The target is a glycolipid transfer protein domain-containing protein from Rhizoctonia solani.

Target sequence: MSNFIQSLKKSFVDVPVTEDGVDTASFLEASEGLVELFQHFNATAFAPVKNDLTTNIGKVRTRLTSHPTESVTLEKLIEKEKKEKKQPATEGLMWLLRGLSFTGKALQHCQADKTAEIADGFNSSYTQTLQPHHGILVKGVFSLAMKACPYRKDFYEKIGSPPDDQLNAWLGALDAIVARMDVFYKAGGYGEVYKPKK

Starting nanobody, numbered sequentially along the chain: QVQLVESGGGLVQPGGSLRLSCAASGFTLENYTDSWVRQAPGEGFEWVSSILNDDLTADGDSAKGRFTTSRDDAKNTLYLQMSNLQPEDTGVYYCATVSLDAISSDIFSWGQGTQVTVSS

Predicted starting complex, target first:
Amino acid sequence: MSNFIQSLKKSFVDVPVTEDGVDTASFLEASEGLVELFQHFNATAFAPVKNDLTTNIGKVRTRLTSHPTESVTLEKLIEKEKKEKKQPATEGLMWLLRGLSFTGKALQHCQADKTAEIADGFNSSYTQTLQPHHGILVKGVFSLAMKACPYRKDFYEKIGSPPDDQLNAWLGALDAIVARMDVFYKAGGYGEVYKPKK
Amino acid sequence: QVQLVESGGGLVQPGGSLRLSCAASGFTLENYTDSWVRQAPGEGFEWVSSILNDDLTADGDSAKGRFTTSRDDAKNTLYLQMSNLQPEDTGVYYCATVSLDAISSDIFSWGQGTQVTVSS
């Protein structure tokens, strides 16, 4: 039986990134693949995270579908939507990148520290990614999610114990895309993905 | 109509105990993330605790070891059992809920609060 990485329809490693930008369709497909990780978590406790990712994928896909030639890359999508009265896909993409980074950095933490439990990874990534953008009651939602995390051993077994090189390549590709997009958002005044904790 | 009503606040001496209640009407608490928050005089809101629809609870730093959050689904009521109360626990205590199906960060419902005063 293949592991989670091998079973992906689209890996972040295979998302085209050129001088023109990150391929929108490939990025969305890869993002949907990451959402499938949440099938291994407590459904009720993680529903807000999973639903947030799914909704924001939908916002970007709606723009891609309605304006396909203008939206071939994420950067072009953002630039063209800026010219309109409202920017739902630009805002949705910003939150999608934050949520993907939240998940990716949690697993990177677990890859870097083999003694870390899944909850340790998410606690670390929450402070780096989502916490600066959330209000008081969302702290409760995330605290409950942290307590509902599977044990490391059980989670890794459920995803088929992918070799470190496969998992790290996938996580690294995601991290590179997020970092690129943060630079793009900031430079163009579209917002930001990373925000220093204050 | 959706409503949360807190009760059980009052004046208590340091070291004392109180049990707060939050009765919900118009919706079922079991389907939400239910929380206690508080506001001390002249300060912002502080998250106290949250409970999901089973034994899963989480506490803020100030509540750990002293406060216990529970829910009675038959009575559709959220509880906060507070012990070893200190003057810094003085404030207005609110119950609030967030929908599990909502993506927005909006609070689904928020009560009017009950006053807790810890004073010798």

Every structure and binding outcome here is computed, not measured.

True or false: S50N, A96D and I107L together barely change predicted binding relative to the starting design, our first reference. False; it deteriorates sharply. In the reference, binder Ser50 in CDR2 lies against target Gly140 and Leu144, while Ala96 and Ile107 in CDR3 meet target Leu137. The new design has no reliable pose. Burying a charged aspartate beside that leucine is one plausible cost.

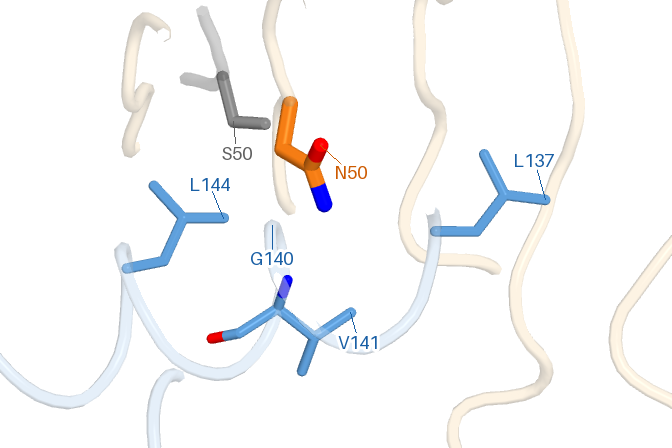
S50N near target Leu137, Gly140, Val141 and Leu144, with the old side chain gray, the new one orange and target residues blue. Each close-up shows one of several predicted models, with close polar atoms joined by dashes; the text counts only contacts that most of the models share.

Are S50N, N53S and I103L an upgrade? No, a large predicted downgrade. Binder Asn50 adds a hydrogen bond to the backbone of target Gly140, and Leu103 spreads beyond target Asp52 to Pro48, Val49, Val138, Val141 and Phe142. Binder position 53 loses only a faint touch on target Thr44. These mostly richer contacts don't explain the loss.

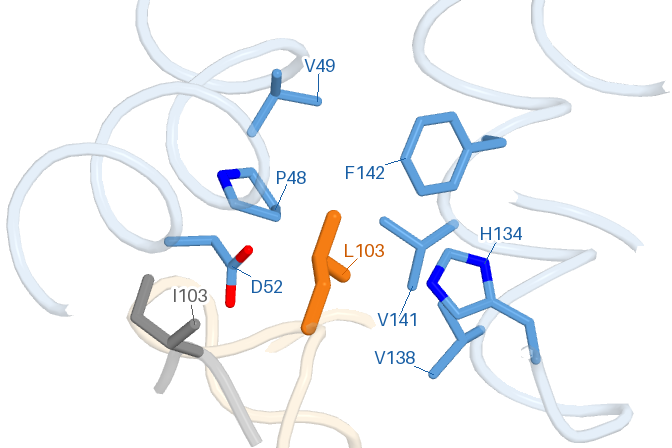
I103L near target Pro48, Asp52, Val138 and Phe142, with the old binder laid onto the new pose.

Do T33A, S50Y and L100V make a weaker binder? Yes, much weaker in the prediction, with no dependable pose. Alanine shortens the CDR1 side chain that met target Val141, and valine trims a CDR3 residue that was only marginally involved. Tyrosine may be too bulky for serine's place against the target helix at Gly140.

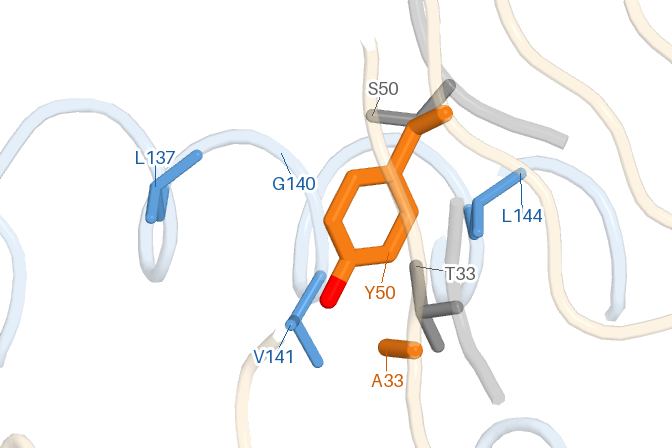
S50Y and T33A near target Leu137, Gly140, Val141 and Leu144.

True or false: S50M with L100Y leaves predicted binding about the same. False; it deteriorates. Binder Met50 keeps serine's partners and also reaches target Leu137 and Val141, while Tyr100 settles against target Thr44. However, binder Ala96 loses Leu137, so the longer methionine may gain its contacts at a neighbor's expense.

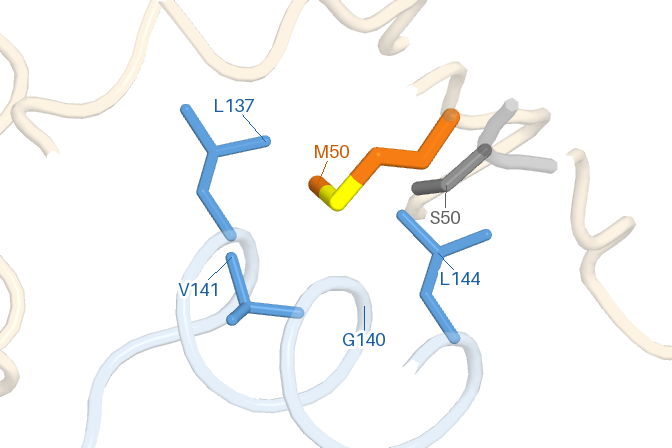
S50M near target Leu137, Gly140, Val141 and Leu144.

Do L52N and F108G upgrade the reference? Yes, predicted binding improves, and both carry forward. In CDR2, binder Leu52 touched target Thr44 and Ala45; asparagine keeps only Thr44. Binder Asp54 now hydrogen-bonds to that threonine, and framework Val37 reaches target Ile136. Binder position 108 has no steady contact before or after, so the gain may come from the nanobody settling differently, through either substitution.

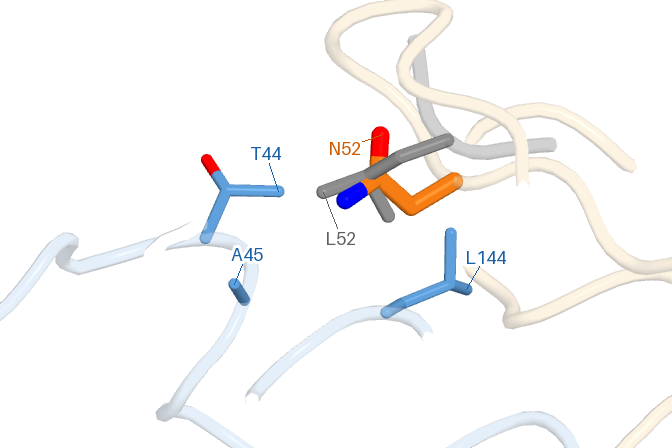
L52N near target Thr44, Ala45 and Leu144.

Do N53Q, V98L and S104E weaken binding? No, it is predicted to strengthen, and this design becomes the reference. Binder Gln53 sits more firmly on target Thr44, and Leu98 covers target Val138 as well as Leu137. Like the serine before it, binder Glu104 touches target Trp95 and hydrogen-bonds to target Asn56, but it trades hydrogen bonds with target Asp52 for a nearby like charge.

Meanwhile, binder Asp106 gains hydrogen bonds to the backbone of target Ile136 and Val138. An aspartate suits the start of a helix, where backbone NH groups lack partners, and this may help outweigh the repulsion.

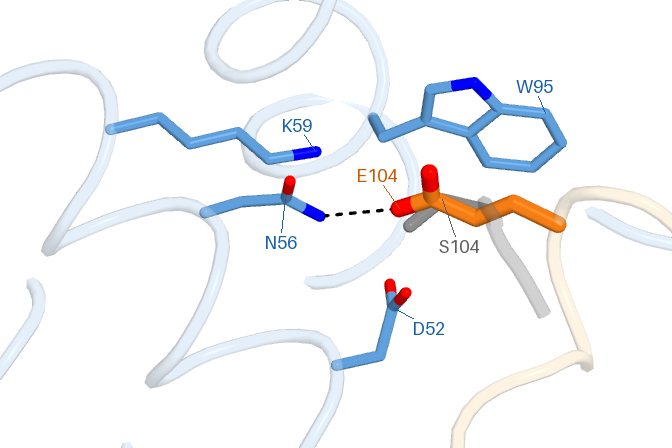
S104E near target Asp52, Asn56, Lys59 and Trp95.

True or false: L56Q, L98V and L100F make little predicted difference. False; binding falls steeply. Binder position 56 gives up target Leu144 and Ala148 for a hydrogen bond to Asn42, and position 100 shifts from target Pro48 to Asn51. Binder Val98 no longer reaches target Val138. Losing so much nonpolar contact is a likely cause.

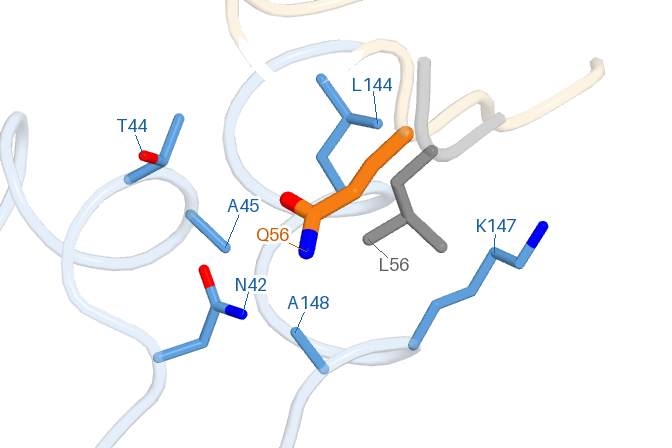
L56Q near target Asn42, Leu144, Lys147 and Ala148.

Is the combination of S35Q, D54L and T57P an upgrade? No, it is a major predicted downgrade, without a trustworthy pose. Leucine cannot make binder Asp54's hydrogen bond to target Thr44, and proline could disturb binder Thr57's backbone hydrogen bond to target Lys147. Glutamine also adds bulk in CDR1, where serine just grazed target Leu137.

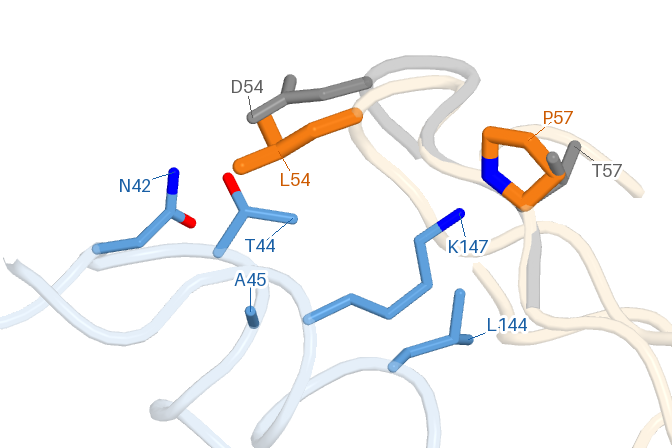
D54L and T57P near target Thr44 and Lys147, with the variant laid onto the earlier design's pose.

Do N52F and A102V give a weaker binder? Yes, far weaker by prediction. Binder Phe52 presses on target Thr44, Ala45 and Leu144, which asparagine only brushes in the reference, while position 102 remains marginal beside target Val138. But binder Asp54 loses Thr44 and Val37 loses target Ile136, suggesting that the ring displaces more useful contacts.

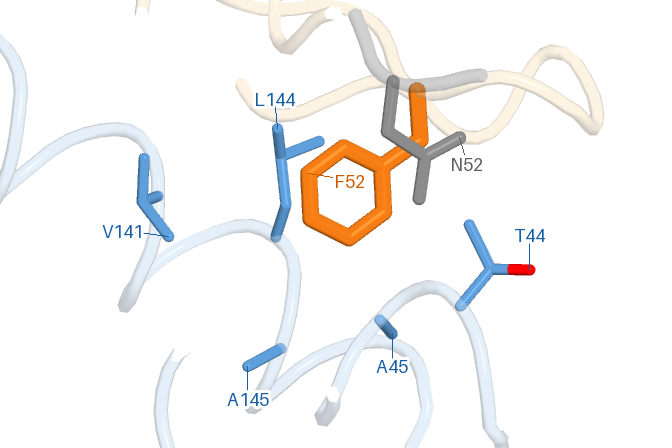
N52F near target Thr44, Ala45 and Leu144.

True or false: S35N and A58L hardly affect predicted binding. False; it drops heavily. Binder Asn35 sits closer against target Leu137, and Leu58 meets the same target residues as alanine did: Ser143, Leu144 and Lys147. Yet framework Trp47 loses target Lys139 and Ser143, and Val37 loses target Ile136. The extra bulk may prop the framework away from the helix.

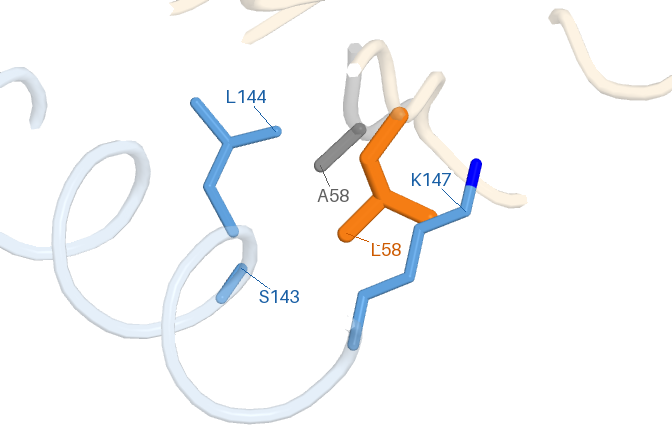
A58L near target Ser143, Leu144 and Lys147.

Are N52R, L100M and D106L a step up? No, a long step down in predicted binding, and no convincing pose emerges. Leucine cannot reproduce binder Asp106's hydrogen bonds to the target backbone from Ile136 to Val138, which makes it a strong suspect. The long arginine near target Thr44, or methionine replacing the leucine on target Pro48, could also contribute.

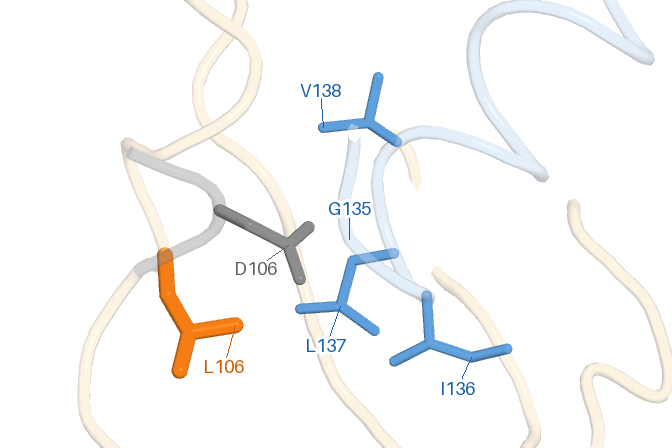
D106L near target Gly135, Ile136, Leu137 and Val138, with the variant laid onto the earlier design's pose.

Do L98F, I103R and D106N weaken the binder? Yes, greatly, according to the prediction. Binder Phe98 keeps target Val138 but exchanges Leu137 for Val141. Binder Arg103 abandons isoleucine's largely nonpolar site at target Pro48, Asp52, Val138 and Phe142, and Asn106 holds none of aspartate's contacts. Much of CDR3 appears to let go, though no single substitution can be blamed.

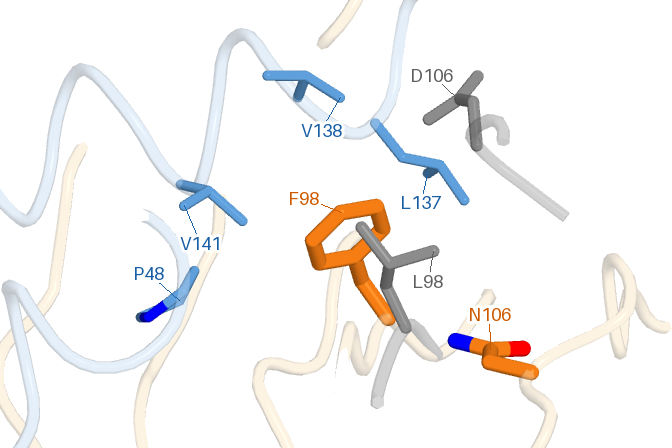
D106N and L98F near target Leu137, Val138 and Val141, with the old binder laid onto the new pose.

True or false: N52Y, D54E and A102P leave predicted binding nearly unchanged. False; it worsens greatly. Binder Tyr52 rests on target Thr44, while Glu54 loses aspartate's hydrogen bond to it, and Pro102 loses a slight touch on target Val138. As with phenylalanine, a ring at binder position 52 accompanies the loss of that bond, although here the longer glutamate could also be responsible.

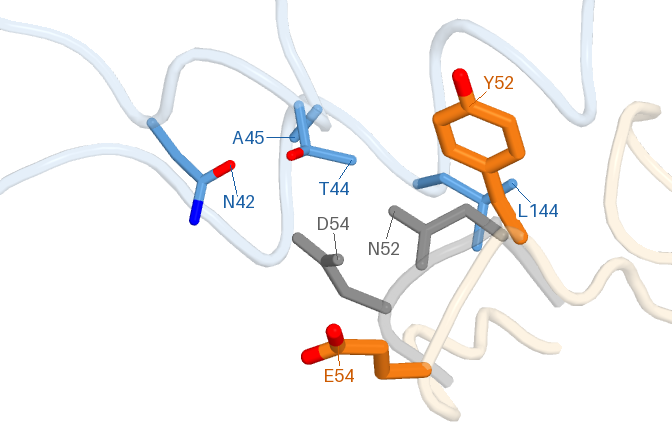
N52Y and D54E near target Asn42, Thr44, Ala45 and Leu144.

Do A96V, I103P and E104D amount to an upgrade? No, a severe predicted downgrade. Binder Val96 still meets target Leu137, but Pro103 leaves isoleucine's site and merely skims target Thr55. Binder Asp104 loses glutamate's contacts with target Asp52, Asn56 and Trp95. Proline may reshape CDR3, and shedding the like-charge contact evidently does not compensate.

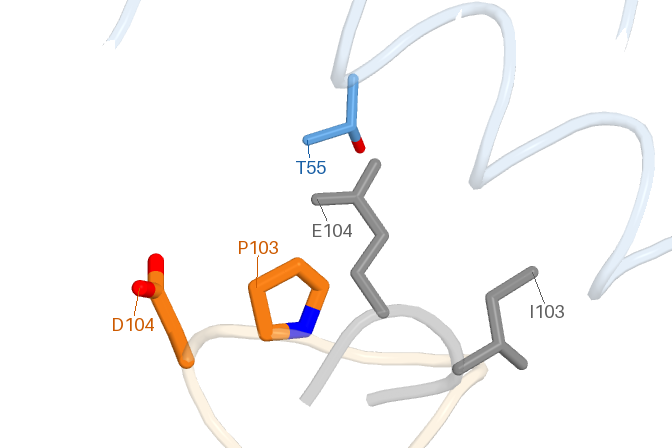
I103P and E104D near target Thr55, with the old binder laid onto the new pose.

Do A58L, L98Y and E104L make binding weaker? Yes, it is predicted to be much weaker, and the pose is uncertain. Leucine at binder position 104 removes the charge beside target Asp52 but cannot keep the hydrogen bond to target Asn56. The other substitutions enlarge side chains already fitted against the target helix, at Ser143 and Leu137 respectively, so crowding is also plausible.

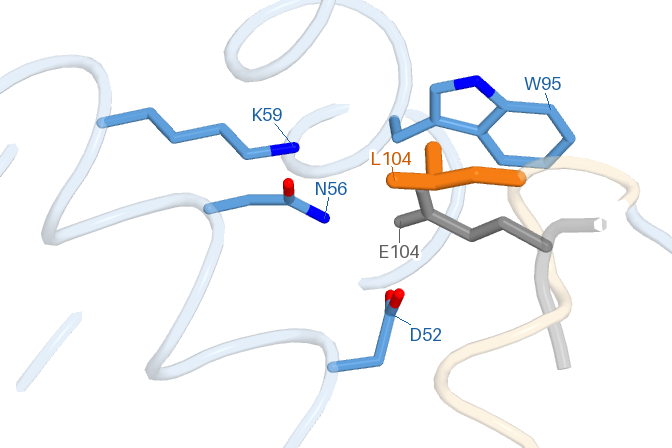
E104L near target Asp52, Asn56, Lys59 and Trp95.

True or false: T33N, S50W and L100G have little effect on predicted binding. False; it deteriorates badly. Binder Asn33 keeps target Val141, Trp50 adds it to serine's partners, and Gly100 nearly loses target Pro48. Elsewhere, binder Val37 parts from target Ile136, Trp47 from Lys139, and Thr57 loses its hydrogen bond to Lys147. Tryptophan may act as a wedge, consistent with every larger residue tried at position 50 appearing in a poorer design.

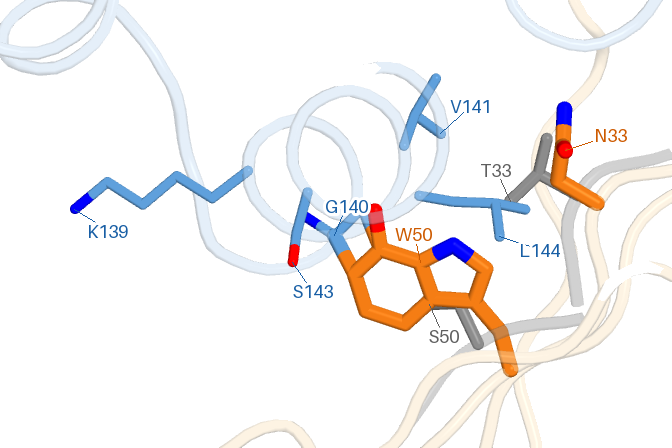
S50W and T33N near target Gly140, Val141 and Leu144.

Are L98V, I103V and D106E an upgrade? No, they are a predicted downgrade. Both binder valines fall short of target Val138, and Val103 also loses target Phe142. Binder Glu106 keeps the hydrogen bonds to the backbone of target Ile136 and Leu137, but not Val138. All three changes are conservative, yet each loses that same target valine, suggesting that side-chain length matters here.

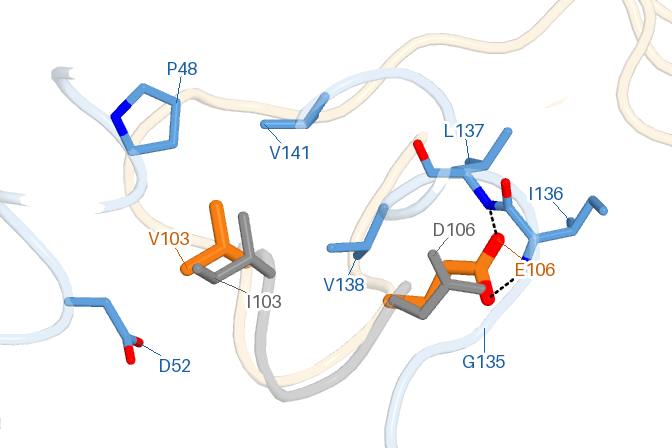
D106E and I103V near target Pro48, Asp52, Ile136, Leu137 and Val138.

Do T33V, S99D and D101S produce a weaker binder? No, a stronger one by prediction, and all three are kept. Valine replaces binder Thr33's hydroxyl with a methyl group and touches target Leu144 as well as Val141, a good match for that greasy surface. Binder positions 99 and 101 have no steady target contact in either design. Valine offers the visible explanation, but moving the charge within CDR3 may help too.

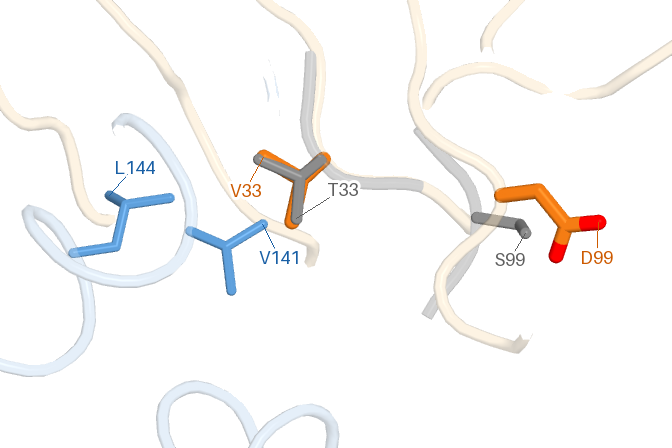
T33V and S99D near target Val141 and Leu144.

That design is the best overall, with a confidently modelled interface and far better predicted binding than the start. It carries T33V, L52N, N53Q, V98L, S99D, D101S, S104E and F108G.

Final sequence: QVQLVESGGGLVQPGGSLRLSCAASGFTLENYVDSWVRQAPGEGFEWVSSINQDDLTADGDSAKGRFTTSRDDAKNTLYLQMSNLQPEDTGVYYCATLDLSAIESDIGSWGQGTQVTVSS

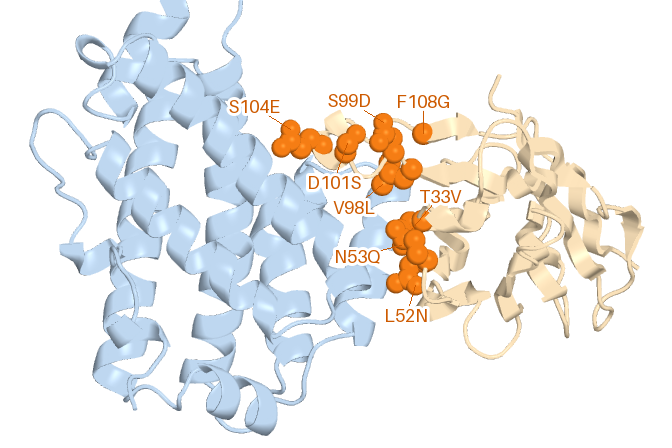
The final complex, with the target pale blue, the binder pale orange and side chains that differ from the start as orange spheres.

What does this target want? The predictions favor a close nonpolar fit along its helix from Ile136 to Lys147, supplied by binder Val33, Val37, Trp47, Leu56, Ala96, Leu98 and Trp110. They favor small residues at binder positions 50 and 58, with Leu98 and Ile103 long enough to reach target Val138, and Leu100 against target Pro48.

The favored polar anchors are binder Asp106 on the backbone at the helix's start, Asp54 on target Thr44 with Gln53 alongside, the Thr57 backbone on target Lys147, and Glu104 on target Asn56, despite the nearby like charge.

Since substitutions always came in groups, these preferences are inferences. They argue against bulk at binder positions 50, 52 and 58, rings or shorter side chains at 98, proline or arginine at 103, and replacing the aspartates at 54 and 106. Above all, the predictions disfavor adding a local contact at the cost of those that seat the rest of the nanobody.